Editing a nanobody against Testis specific 10

The target is Testis specific 10, a protein from boreoeutherian mammals, and the sequence used here may be only one domain of it.

Target sequence: MIKSTSEGPRRLSPSSRGTNCDVELLKTRDREELKDMLEKYERHLAEIQDNIKILTSERDKTFLLYEQAQEEIARLRREMMKSCKSPKSTTAHAILRPVETERDTAFTDLRRMTIERDSLRERLKV

The binder is a nanobody (VHH) of 113 residues. Both chains are numbered sequentially, without an antibody numbering scheme.

Starting binder: EVQLVESGGGVVQPGGSLRLSCVASRIDFSSNSMAWYRQTPGNQRDWLATIFSNGGTIYADSVKGRFTVSRDNAKNTVYLQMNSLRPEDTALYYCRDKDWGYWGQGTLVTVSS

The two are predicted to dock like this:
């Protein structure tokens, strides 16, 4: 997105020797417009990099939550088998369901964050 | 009782490839999530990849793009395809049943010149 370069109120410098032509002024304008575009592009890249760092941190936290819930589910299932109780009984479902819900929520979030971060990484490679 | 048996480890040169297998017994394999880990001496086991019952996968950043996890439910087997191997990949590799928390015995992978 190119900003209109405000029309410099200053015209040809008095120290300019004679025949500084419109071509040199146009070349200077074009160079300044390109510099402005490059600076905006660099700022945009920095914002993308910052977003990748934030998403990576959130993804790591969410993965930990997923792992903790999955380990608790596995532990509960092993304890139920030691008691000769079916993991599919009504009592087993009542115990497992809250932790399974936590796991499934974390998994959905993890997939979304991973897709978003990978998309941002691809934009940086261009 | 659940048993997990890894195989396919061996010695390979840097840049080489290996495919590990993990055969599960006495479980409803098609409903389970399975994962691969590795361990070097004196360190904790590092998670590498998980494959879910629906075939979805997630990878640790250190192996993404080089390792691929897959499953064959008809054979109760999960695989780890390891490409572009590096000396740092030298480790004991384990599979794990994430639904019950059982571990396999491990298979050794050595990457050296």

The site is mostly helical, spanning target residues R59 to M81 and R103 to R121, with P87 and K88 in a loop. It mixes many charged side chains with hydrophobic ones such as F63, Y66, M81 and F107. All structures and binding effects described here are computed predictions, not measurements.

At the start, the binder's CDR3 lies along target E67 to M81, its CDR2 meets target Y66, F107 and L110, and its framework reaches target F63, R117 and D118. Each round makes a pair of binder edits on the best design so far, and they are carried forward only if that design is surpassed.

Round 1 makes D99N and G101L in CDR3, and predicted binding deteriorates sharply. Binder D99 forms a salt bridge and a backbone hydrogen bond with target R77, while binder G101 sits at the edge of target A74 and R78. The variant cannot be placed reliably. Lost charge or crowding by leucine could each be responsible.

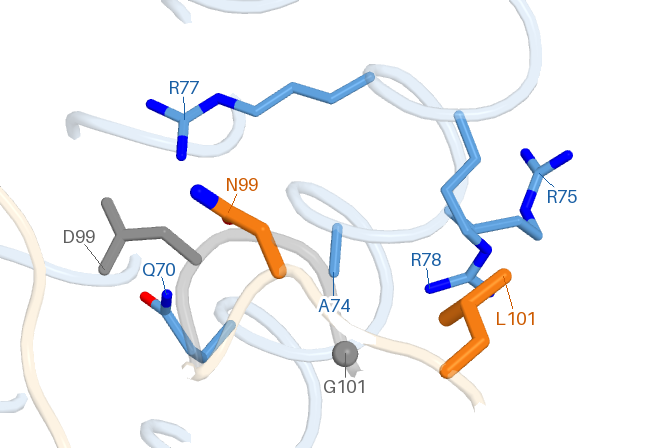
G101L and D99N near target Q70, A74, R75, R77 and R78, with the variant laid onto the earlier pose (old side chains gray, new ones orange, target residues blue). Dashes in these pictures mark polar contacts in a single prediction; the text counts only contacts that most of the models share.

In round 2, the binder bearing K98I and D99T is predicted to underperform the starting design by a wide margin. Binder K98 pairs with target E67 and E71, rests against target Q70 and makes a backbone hydrogen bond to it. Isoleucine cannot form salt bridges, and threonine removes the neighboring charge as well. No dependable pose emerges.

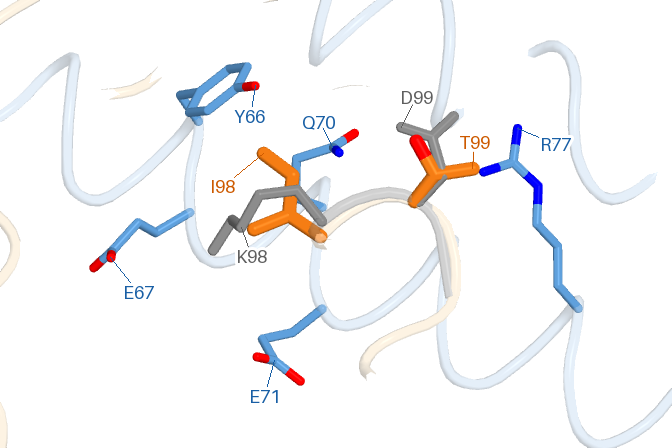
K98I and D99T with target Y66, E67, Q70, E71 and R77.

Round 3 combines R96T with G101L, a change that seems to hurt modelled binding badly. Binder R96 in CDR3 forms a salt bridge with target E71, which a short, neutral threonine cannot replace. The pose is again uncertain, and since G101L also appeared in round 1, the leucine is an equally plausible cause.

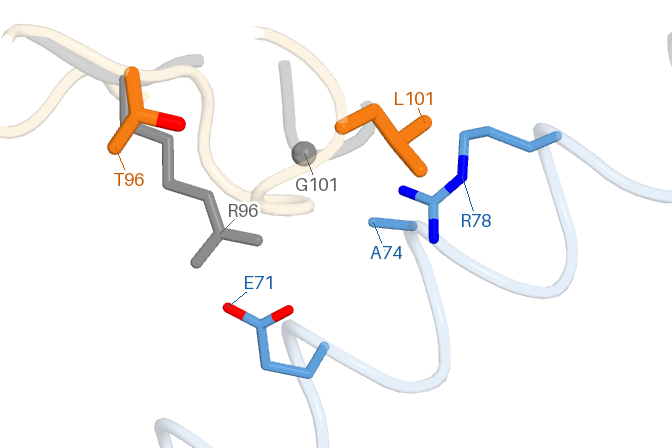
G101L and R96T near target E71, A74 and R78, with the variant laid onto the earlier pose.

Round 4 makes S33T in CDR1 and W100Y in CDR3, and predicted binding improves. Like the tryptophan, binder Y100 lies against target R77 and M81 and keeps a backbone hydrogen bond to target R78. Binder S33 only grazes target Y66, and T33 has no consistent contact here. The contacts do not explain the gain. Both edits are carried forward.

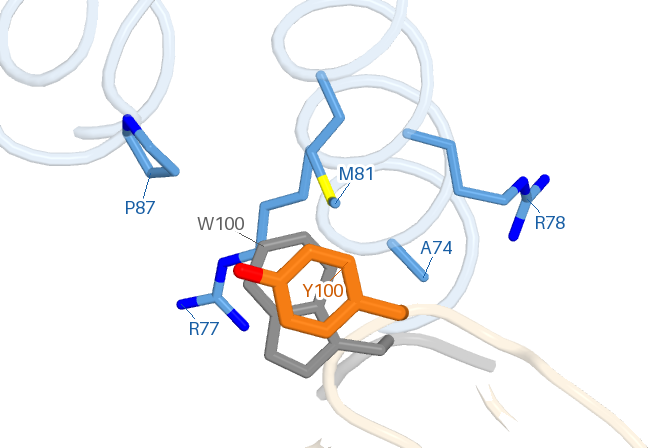
W100Y with target A74, R77, R78, M81 and P87.

In round 5, the binder bearing F52I in CDR2 and Y102W in CDR3 is predicted to outperform the best design so far. Binder position 52 gives up target Y66 but keeps F107, which binder I58 now also reaches. Binder position 102 moves from target R78 to M81, a good hydrophobic partner for tryptophan. Binder D99 trades its backbone hydrogen bond to target R77 for packing there and a hydrogen bond to target Q70. Closer hydrophobic fit may underlie the gain, and both edits are kept.

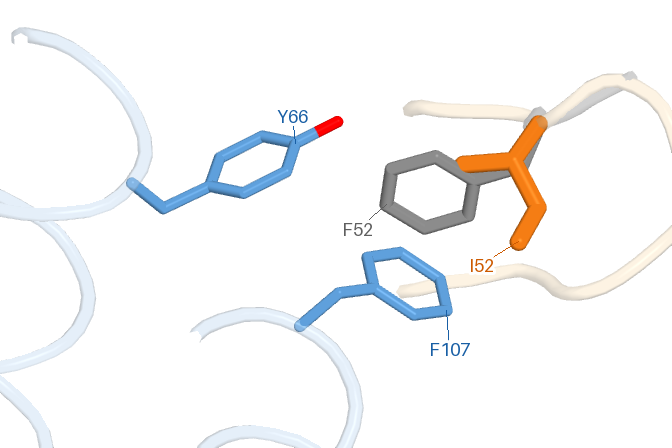
F52I with target Y66 and F107, with the old binder laid onto the new pose.

Round 6 tests D99E with Y100R, which seems to hurt predicted binding severely. Binder D99 at this stage pairs with target R77 and R103, and glutamate keeps the charge but extends its reach. Arginine replaces the Y100 ring with a positive charge beside target R77 and R78, where repulsion is plausible. The variant has no trustworthy pose.

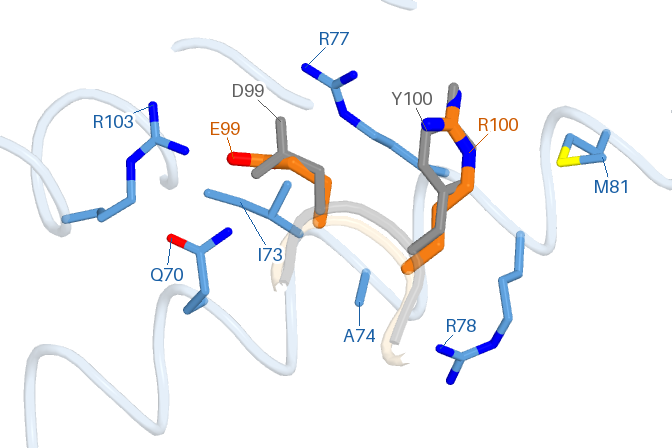
D99E and Y100R near target Q70, I73, A74, R77, R78, M81 and R103, with the variant laid onto the earlier pose.

Round 7 makes Y59T in CDR2 and Y100T, and computed binding deteriorates steeply. Binder T59 gains a backbone hydrogen bond to target R59, which the tyrosine only brushed. Binder T100 keeps the backbone bond to target R78 but no longer covers target R77 and M81, and binder W102 leaves M81 too. The ring at position 100 therefore appears to supply packing that threonine cannot.

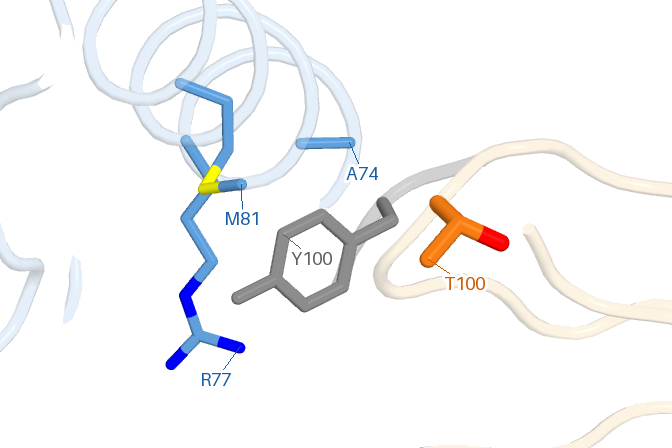
Y100T with target A74, R77 and M81.

In round 8, the binder bearing N32S in CDR1 and G56A in CDR2 is predicted to outperform the best design so far. Alanine's methyl group settles against target F107 and R111, which the glycine hardly reached, while binder position 32 loses a marginal contact with target R77. Binder I58 gains target F63, and binder D61 pairs with target R59. This added contact may outweigh the loss of binder D99's salt bridges and the approach of binder R26 to the like-charged target R77. Both edits are carried forward.

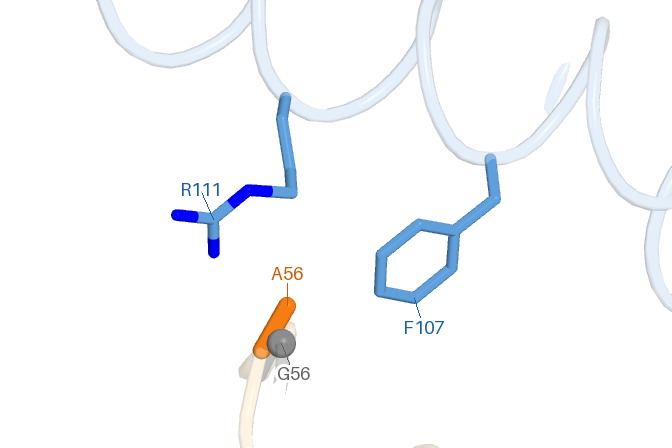
G56A with target F107 and R111.

Round 9 pairs D28E in CDR1 with T50S in CDR2, and the change seems to hurt predicted binding. The longer binder E28 forms a salt bridge with target K88, but S50 loses the threonine's light touch on target Y66. Binder I58 leaves target F63, and binder K98 and D99 lose their hydrogen bonds to target Q70. A new salt bridge at the periphery apparently does not repay these central losses.

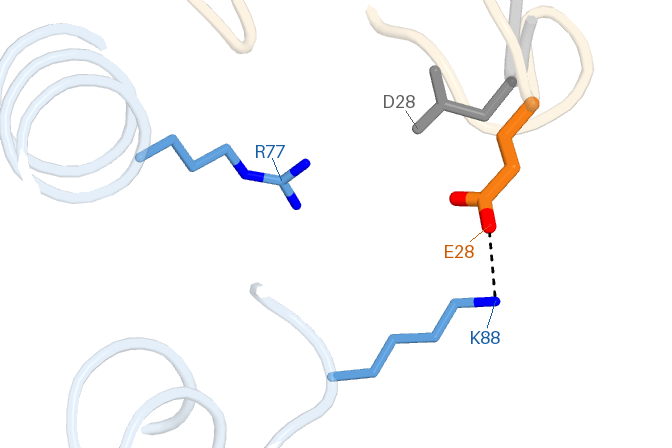
D28E with target R77 and K88.

Round 10 makes I52L and I58T, both in CDR2, and modelled binding deteriorates greatly. Binder L52 still meets target F107. Binder I58 spans target F63, Y66, F107 and R111, whereas the smaller, polar threonine reaches only F107 and L110. Thinner coverage of this aromatic patch is a likely cause, and a restored salt bridge from binder D99 to target R77 does not compensate.

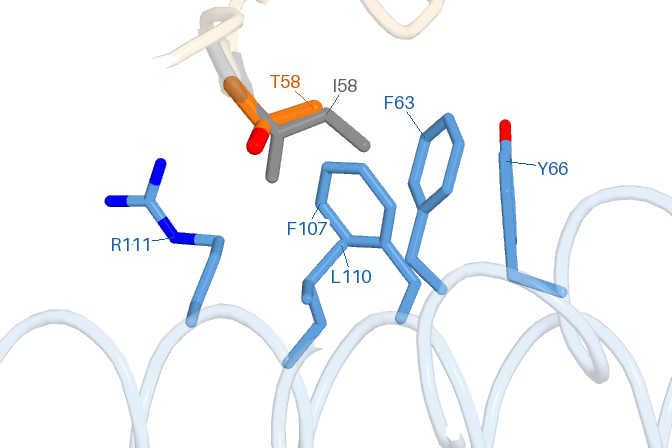
I58T with target F63, Y66, F107, L110 and R111.

In round 11, the binder bearing T33S and D99T is predicted to fall far short of the best design so far. Binder T33 by now rests on target Q70, and serine, lacking the methyl group, scarcely reaches it. Binder T99 stays against target R77 but loses aspartate's hydrogen bond to Q70, and binder W102 comes off target M81. Both edits loosen the hold on Q70, which may explain the drop.

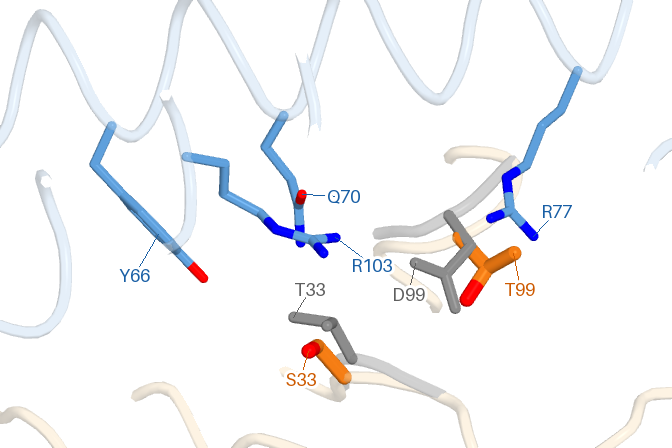
D99T and T33S with target Y66, Q70, R77 and R103.

Round 12 introduces I52L with K98H, which seems to hurt computed binding heavily. Binder L52 keeps target F107, and H98 keeps its contacts with target Q70. However, the shorter and largely neutral histidine forms no salt bridge to target E67 or E71, a likely cost despite a new hydrogen bond from binder Y37 to E67. Binder A56 and I58 also lose target R111 and F63, respectively.

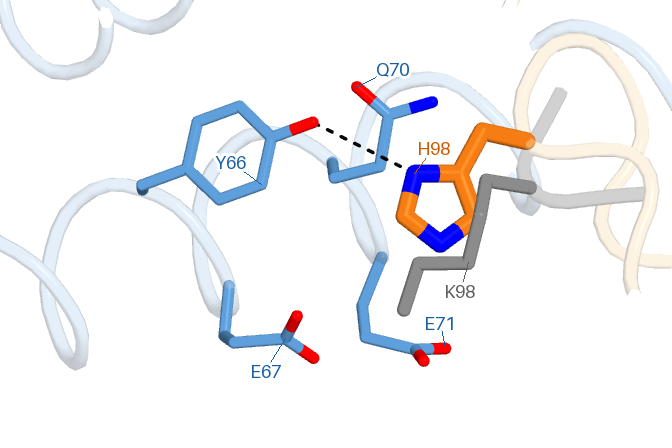
K98H with target Y66, E67, Q70 and E71.

Round 13 makes D28N and T50A, and predicted binding deteriorates markedly. Binder positions 28 and 50 only skim target K88 and Y66, before and after. As in round 9, however, the packing of binder I58 on target F63 and the hydrogen bonds to target Q70 disappear. Binder T50 may support these contacts indirectly, although position 28 changes in both rounds too.

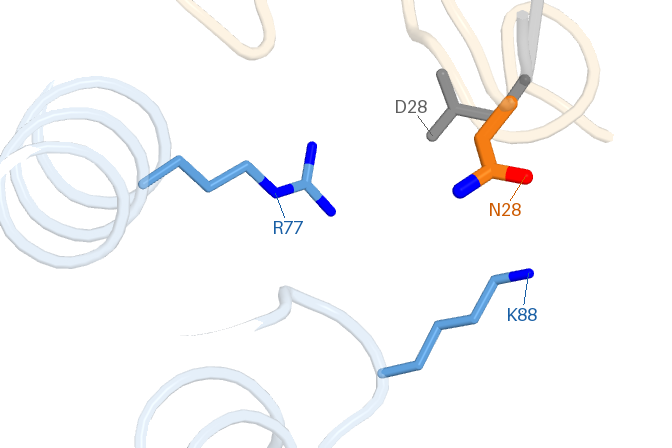
D28N with target R77 and K88.

In round 14, the binder bearing D28L and Y100D is predicted to underperform the best design so far by a large margin. Binder Y100 now hydrogen-bonds to target R77 as well as lying on R77 and M81. Aspartate could complement the arginine but offers little surface for methionine, and leucine puts a hydrophobic group near target R77 and K88. No credible pose is obtained.

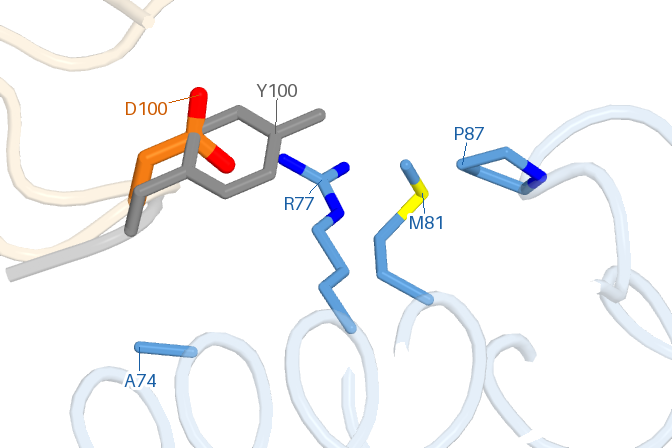
Y100D with target A74, R77, M81 and P87.

Round 15 combines T50G with Y100Q, a change that seems to hurt expected binding drastically. The binder adopts a different pose, in which Q100 has no lasting target contact and G50 grazes target L64 instead of Y66. Losing the ring may unseat CDR3, though the more flexible glycine could also contribute.

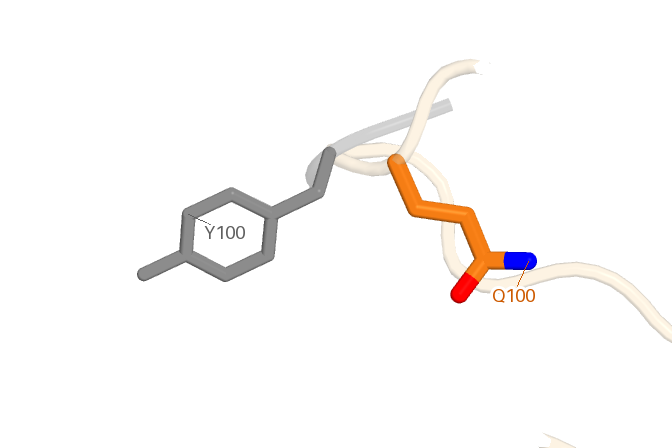
Y100Q with the old binder laid onto the new pose and no target residue close enough to draw.

Round 16 makes A56R and D99T, and predicted binding deteriorates. Binder R56 keeps the packing on target F107 and R111 but brings a positive charge close to R111. As in round 11, binder T99 lacks the hydrogen bond to target Q70 and binder W102 loses target M81. The recurrence suggests that aspartate helps to position CDR3.

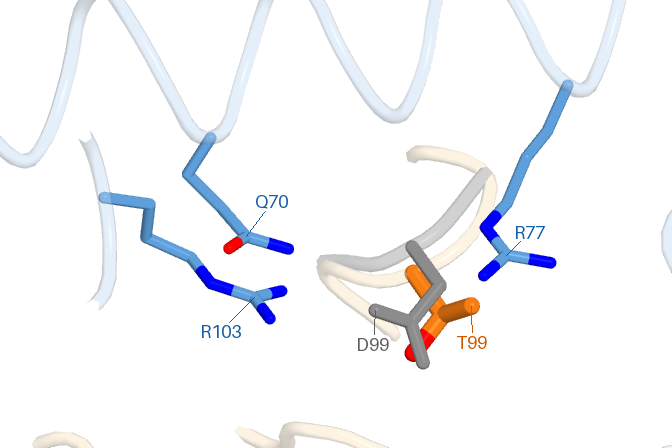
D99T with target Q70, R77 and R103.

In round 17, the binder bearing I52L and Y100S is predicted to perform far below the best design so far, and its pose is unresolved. Serine retains a hydroxyl but lacks the ring that covers target R77 and M81. Leucine changes the branching of the side chain on target F107, and it may share the blame, since every variant carrying it fares poorly.

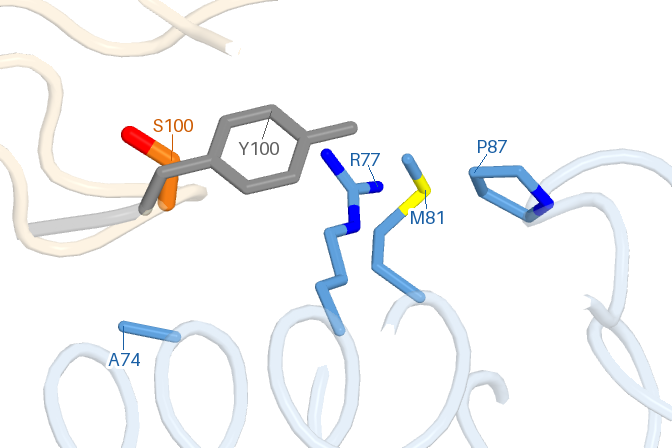
Y100S with target A74, R77, M81 and P87.

The best design overall comes from round 8 and carries N32S, S33T, F52I, G56A, W100Y and Y102W. It is predicted to bind far better than the starting binder, with a confidently modelled interface.

Final binder: EVQLVESGGGVVQPGGSLRLSCVASRIDFSSSTMAWYRQTPGNQRDWLATIISNGATIYADSVKGRFTVSRDNAKNTVYLQMNSLRPEDTALYYCRDKDYGWWGQGTLVTVSS

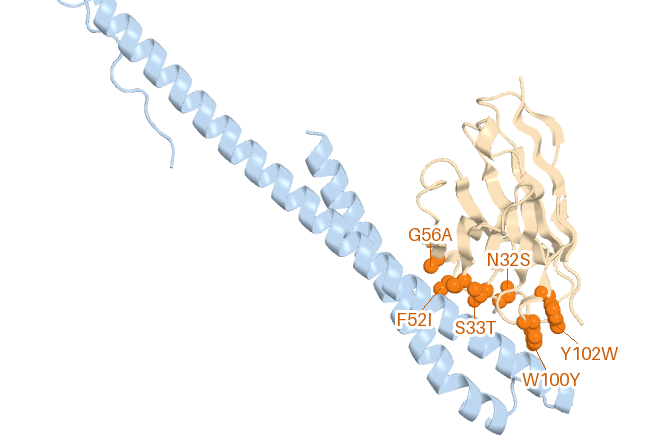
The final complex, with the target pale blue, the binder pale orange and side chains that differ from the start as orange spheres.

Because the edits came in pairs, the preference at any single position is an inference. In CDR3, the predictions favor an aromatic ring at binder position 100, against target R77 and M81, with binder W102 also on M81. They favor long, positive side chains at binder positions 96 and 98, facing target E67 and E71, and binder D99 and T33 holding target Q70.

On the target's hydrophobic patch, the predictions favor compact nonpolar side chains: binder I52 on F107, A56 on F107 and R111, and I58 across F63, Y66, F107 and R111. The unedited framework adds binder W47 on target F63, D61 paired with target R59 and R117, and K64 paired with target D118.

The predictions argue against nonaromatic residues at binder position 100, loss of charge at 96 or 98, replacement of D99 or T50, leucine at 52 or 101, threonine at 58 and arginine at 56. Overall, they favor preserving the central packing and the hydrogen bonds to target Q70 over adding salt bridges at their expense.